The target was the XisI protein from Bacteroidota.

Target sequence: MEKVKKYQKIILQVLEEYASIKSPFMPEVENLIIADTKNHHYQLVRMGWYKDRHVHYTVFHFDILDNKVWIQENRTDVKIDEELIEAGIAAKDICSGMEHPAMRRLVEGARA

Starting minibinder sequence: MKVDRRFEGGIITFVVRVFDENGREVAYADARIPTSLSEEEIKAIVTAVFNKTVDAMTNEDLRQFQNAYERIIAHVRRKKRQ

Predicted complex (target, then binder):
């Protein structure tokens, strides 16, 4: 499907942007892209060592499902939805998997 | 740890506060980073902030600092493409 191909390309471009940034503070830590292009699961994983401290966690996780991009994990303070929109994903096609649908009461920007 | 970043007028205002388990601020550093600087110059500024605060950081604070650095670099790269 043309939209799914477009969104896949955009997701991988965004992940490559972050994967290309070397850490001057933790030179033994790297960003890895893990992609299931058949089922449309895309991750950026940070892994390695800082001195004797083990580092291994998912930084971003995106799925494509029903022609929409699901943000399933974002362990940064980056507004990754805004970056995806700037890269060409329609705002109506972005969904958050990190927020329960019933969470729409008194919302200040603090929830973001 | 709290990291404040503001992107206004081609300047990144970068503030790092590190807290102990009782919520007491135990380290502080800040910088103003023009987005026009080279990545090497930005790396030097952010490294100075890191060196002032690293001794107080937990493992989670280190991860958060790395995330903040990546966001700064990504922002600068995008600005230079515009």
């Amino acid at each position: 499907m043309e939209k799914v191909k477009k969104y896949q390309k955009i997701i991988l471009q965004v992940l490559e942007e972050y994967a290309s940034i070397k850490s001057p503070f933790m030179p033994e830590v790297e960003n890895l892209i893990i992609a299931d292009t058949k089922n449309h699961h895309y991750q950026l994983v940070r892994m390695g060592w800082y001195k004797d401290r083990h580092v291994h966690y998912t930084v971003f996780h995106f799925d494509i499902l029903d022609n929409k991009v699901w943000i399933q994990e974002n362990r940064t303070d980056v507004k990754i939805d805004e970056e995806l929109i700037e890269a060409g994903i329609a705002a109506k096609d972005i969904c958050s998997g990190m927020e329960h649908p019933a969470m729409r009461r008194l919302v200040e920007g603090a929830r973001a | 740890m709290k990291v404040d970043r503001r992107f206004e007028g081609g300047i990144i205002t970068f503030v790092v506060r590190v807290f102990d388990e009782n919520g007491r601020e135990v380290a502080y550093a800040d910088a103003r980073i023009p987005t026009s600087l080279s990545e090497e110059e930005i790396k030097a500024i952010v490294t100075a902030v890191f060196n002032k605060t690293v001794d107080a950081m937990t493992n989670e604070d280190l991860r958060q600092f790395q995330n903040a650095y990546e966001r700064i670099i990504a922002h600068v790269r995008r600005k230079k493409r515009q």

All structures and binding effects described here were predicted by computation, and none was measured.

The first candidate changed K to G at position 43, in the binder's first helix. When this substitution was introduced, predicted binding improved greatly, and the candidate became the parent. Lysine had rested against target P24, which glycine only grazed. Binder F50 gained contact with target M26 and binder E60 formed a salt bridge with target R75, while binder L62 left target Y50. Removing the long side chain may have let the helix settle against the target loop bearing P24.

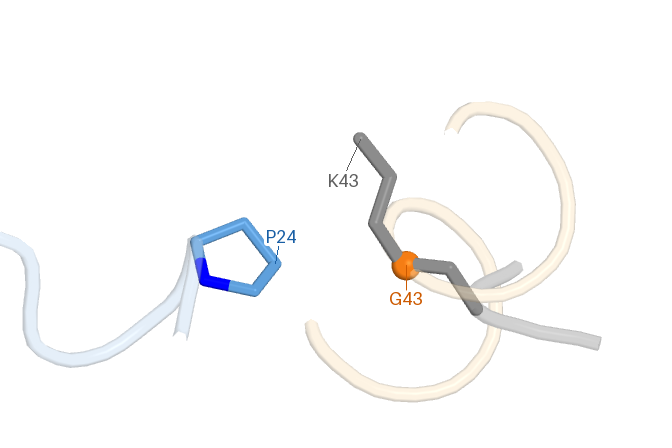
K to G at position 43 beside target P24, with the old side chain gray, the new one orange and target residues blue. In every panel, a dashed line is a polar contact in that particular model; a bond that most other predictions lack is treated as absent in the text.

T to F at position 47, one turn along that helix, was judged a large loss for predicted binding. Threonine had lain against target F25, and phenylalanine touched both F25 and P24. Binder L62 and Q66 picked up contacts, but binder F50 lost target M26. The ring probably crowded the loop, so the added contacts did not amount to a better fit.

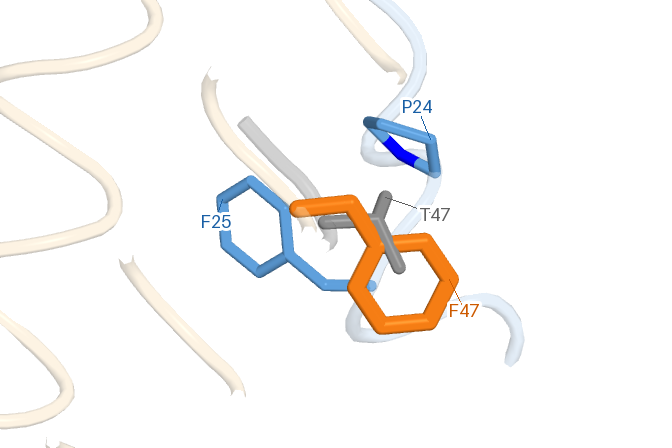
T to F at position 47, with target P24 and F25.

According to the model, R to Q at position 71, in the second helix, likely had no effect on binding, and the parent was kept. Glutamine preserved the packing against target V78 but gave up the salt bridge to target D77, suggesting that this charge pair contributed little.

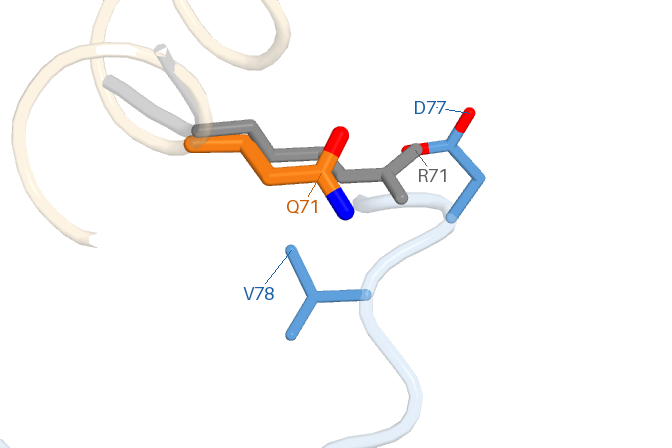
R to Q at position 71, with target D77 and V78.

With R to M at position 63, early in the second helix, binding was predicted to improve, and the substitution was carried forward. Arginine had leaned on target Y57 while holding its positive charge near target R75. Methionine kept the Y57 contact and showed a backbone-mediated hydrogen bond with target R46. Relief of charge repulsion was a plausible source of the gain.

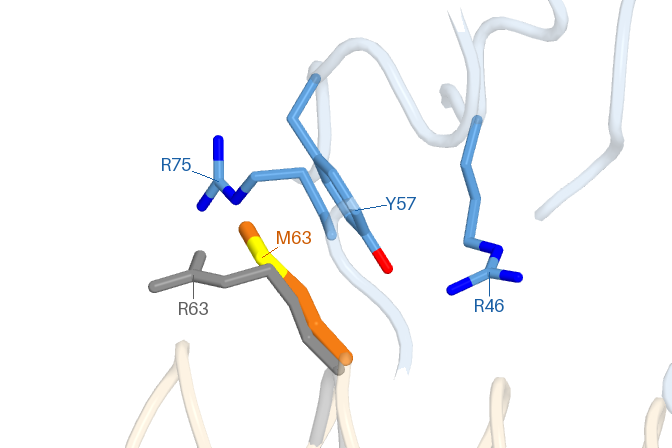
R to M at position 63, with target R46, Y57 and R75.

M to W at the same position counted as a setback for modelled binding, so methionine stayed. Tryptophan still lay against target Y57, and the backbone-mediated hydrogen bond shifted from target R46 to Y57. The rigid indole may have been too bulky for a site that accommodated a flexible chain.

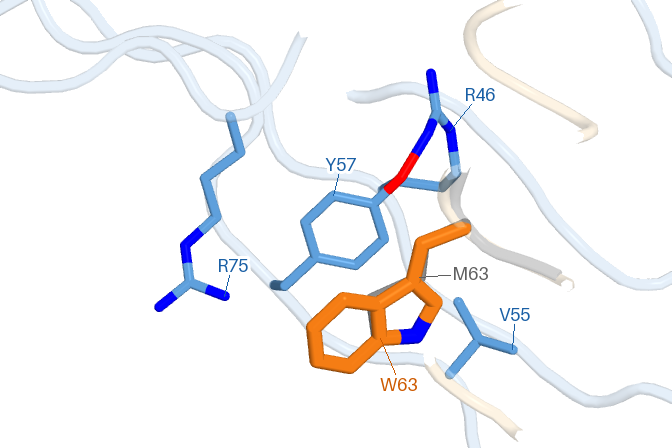
M to W at position 63, with target R46, V55, Y57 and R75.

The model indicated that F to D at position 50, in the first helix, likely diminished binding severely. Phenylalanine had nestled among target F25, M26 and Y50. Aspartate retained F25 and hydrogen-bonded to Y50 but lost M26, while binder T47 and L62 parted from target F25 and R53, respectively. The hydrogen bond apparently could not repay the cost of placing a charge in this hydrophobic cluster.

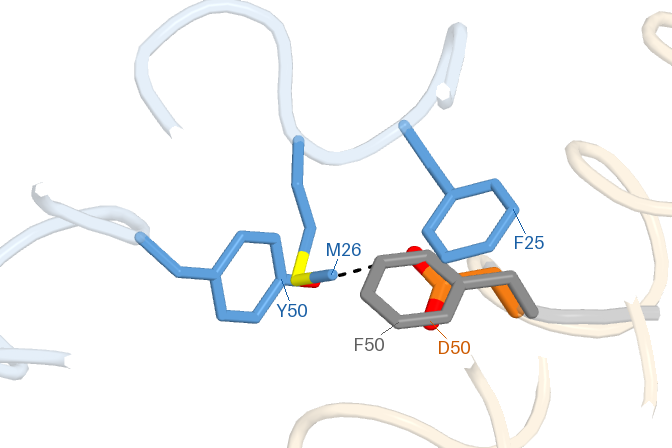
F to D at position 50, with target F25, M26 and Y50.

When Y to Q at position 69 was introduced into the second helix, predicted binding weakened. Tyrosine had spread across target I21, P24 and F25. Glutamine kept only F25 of these and added a hydrogen bond to the backbone of target K22. A broad aromatic face seemed to suit this nonpolar stretch better than a narrow polar chain.

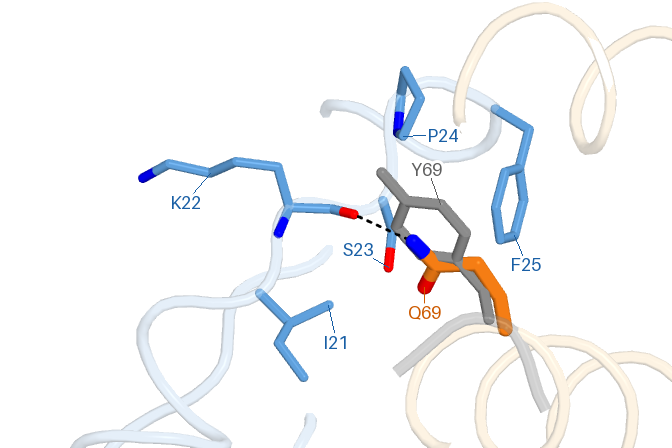
Y to Q at position 69, with target residues I21 through F25.

R to E at position 71, in the second helix, was rated neutral for predicted binding and was not retained. Glutamate remained against target V78 without the salt bridge to target D77. Tolerance of even a reversed charge strengthened the inference that this pairing was dispensable.

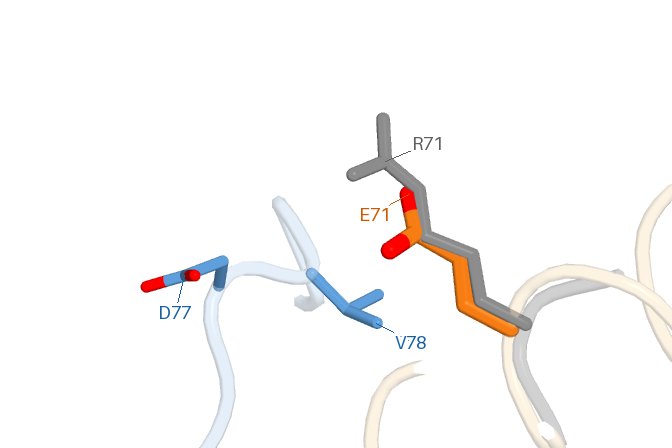
R to E at position 71, with target D77 and V78.

By the model's account, N to D at position 59, at the start of the second helix, likely left binding unchanged. Asparagine had only brushed target R53, whereas aspartate formed a salt bridge with it, and binder T58 gained a backbone hydrogen bond to the same residue. The cost of stripping water from the charges may have offset their attraction. The parent was kept.

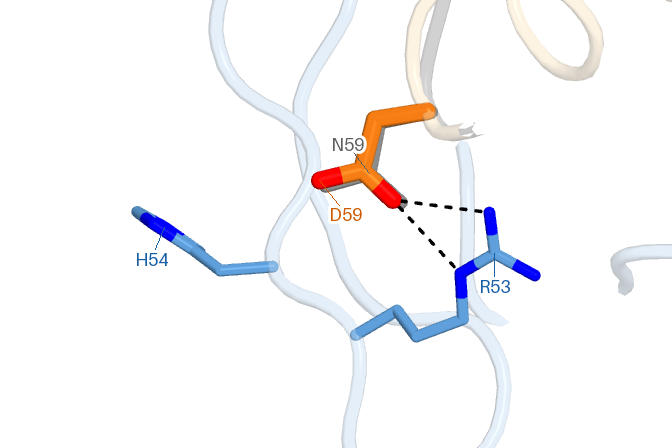
N to D at position 59, with target R53 and H54.

Once E to T at position 70 was made, midway along the second helix, computed binding improved, and this candidate became the parent. Glutamate had touched target Y18 and I21, hydrogen-bonded to target N31 and paired with target R46. Threonine kept Y18 and made a hydrogen bond to R46. Binder Q66 gained a hydrogen bond to target Y57, binder N67 met target R75, and binder T58 formed a backbone hydrogen bond with target R53. The smaller, uncharged residue may have been easier to bury and allowed its neighbours to seat better.

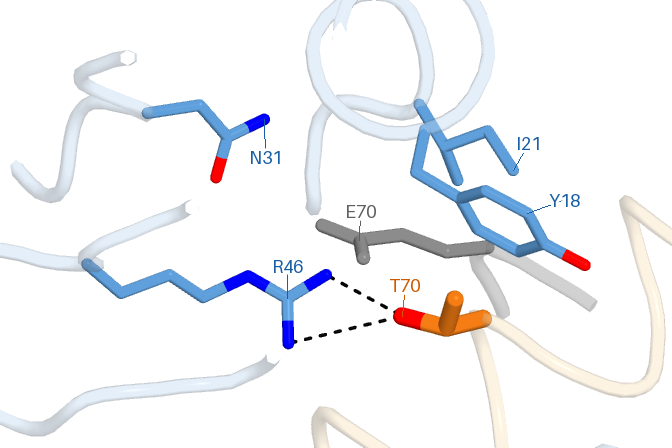
E to T at position 70, with target Y18, I21, N31 and R46.

R to M at position 78, late in the second helix, was classed as neutral for modelled binding and set aside. Arginine had formed a salt bridge with target E86, while methionine found no lasting partner. This peripheral charge pair appeared to add little.

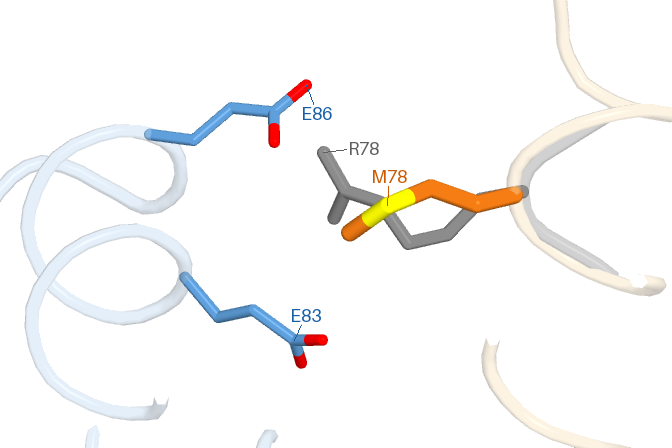
R to M at position 78, with target E83 and E86.

The predictions suggested that T to K at position 58, in the loop between the helices, probably did not alter binding, and threonine was kept. Both residues made a backbone hydrogen bond with target R53, an interaction that presumably did not depend on the side chain.

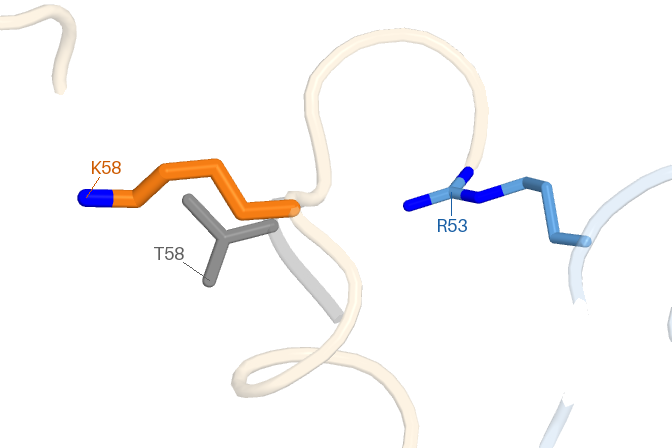
T to K at position 58, with target R53.

With V to G at position 46 introduced into the first helix, binding was expected to stay about the same, and the parent stood. Valine had packed against target F25, which glycine scarcely reached. Binder Y69 lost contact with target I21 and S23, while binder R77 gained a hydrogen bond to the backbone of target S20. The contacts did not clearly explain why the lost packing was tolerated.

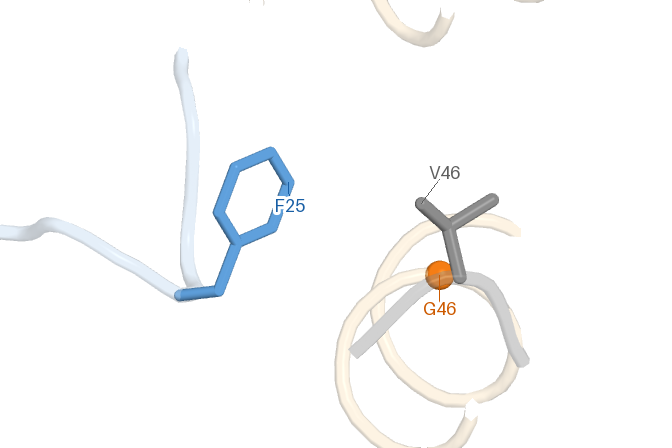
V to G at position 46, with target F25.

R to V at position 5, in the first strand, was considered neutral for predicted binding and was not adopted. The salt bridge to target D77 disappeared, and valine made no persistent contact. Binder R71, the other partner of D77, was still present, so the effect of losing both pairings was not established.

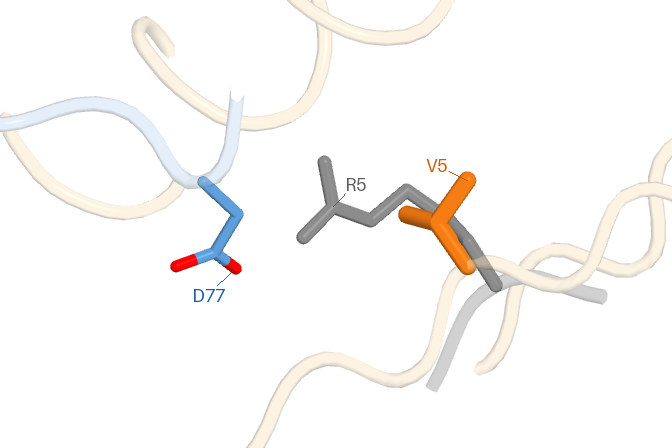
R to V at position 5, with target D77.

In the model, M to Q at position 63, in the second helix, likely made no difference to binding, and methionine remained. Glutamine preserved the contact with target Y57 and added a hydrogen bond to target R75. An uncharged, flexible chain seemed sufficient here, whether polar or not.

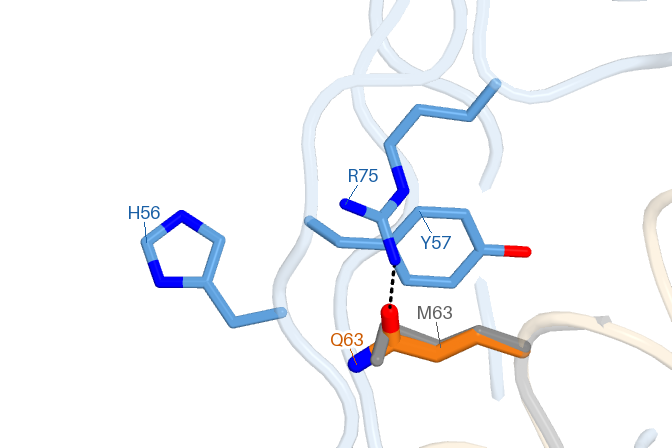
M to Q at position 63, with target H56, Y57 and R75.

When M to L at position 63 was introduced, predicted binding held roughly level, leaving the parent in place. Leucine sat against target Y57 as methionine had. This fitted a preference for moderate size without positive charge, which would also account for the poorer results with tryptophan and arginine.

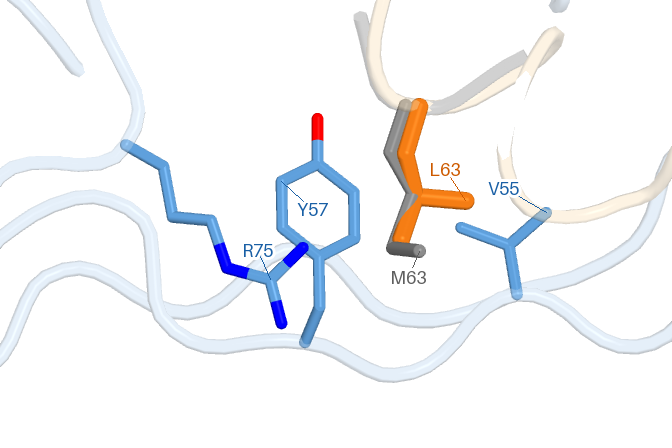
M to L at position 63, with target V55, Y57 and R75.

N to I at position 59, at the start of the second helix, was judged neutral for computed binding and was not kept. The hydrogen bond to target R53 gave way to glancing contacts with target R53, H54 and V55. Binder L62 regained target Y50, and binder R78 paired with target E83. As with aspartate, the particular interaction made at this position seemed to matter little.

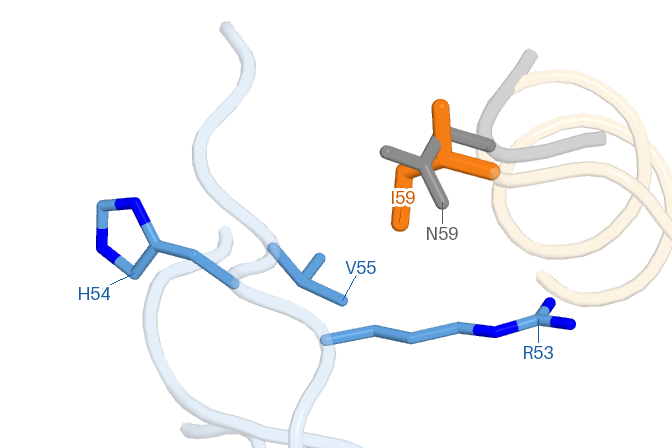
N to I at position 59, with target R53, H54 and V55.

The best design overall combined K to G at position 43, R to M at position 63 and E to T at position 70. Its predicted binding was far better than that of the starting design, and its interface was modelled with confidence.

Final sequence: MKVDRRFEGGIITFVVRVFDENGREVAYADARIPTSLSEEEIGAIVTAVFNKTVDAMTNEDLMQFQNAYTRIIAHVRRKKRQ

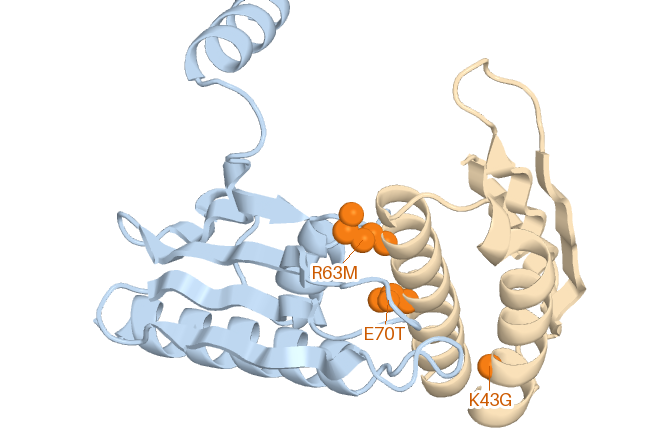
The final complex, with the target pale blue, the binder pale orange and the side chains that differ from the start as orange spheres.

Overall, the predictions favored a binder that covered the target's I21 to M26 loop with aromatic side chains without crowding it. Binder F50 and Y69 carried this packing, with glycine preferred to lysine at position 43 and threonine to phenylalanine at position 47. Along the second helix, they favored a medium-sized, uncharged residue at position 63 (M, L or Q) against target Y57, and a small polar one, threonine, at position 70 beside target Y18 and R46. Binder Q66 and N67 supplied hydrogen bonds between these positions but were never varied.

Individual substitutions at binder positions 5, 46, 58, 59, 71 and 78 made little predicted difference, even when they added or removed a salt bridge. The features to avoid, by these predictions, were a long side chain at position 43, a bulky ring at 47 or 63, charged or polar replacements for the rings at 50 and 69, a positive charge at 63 near target R75, and glutamate at 70.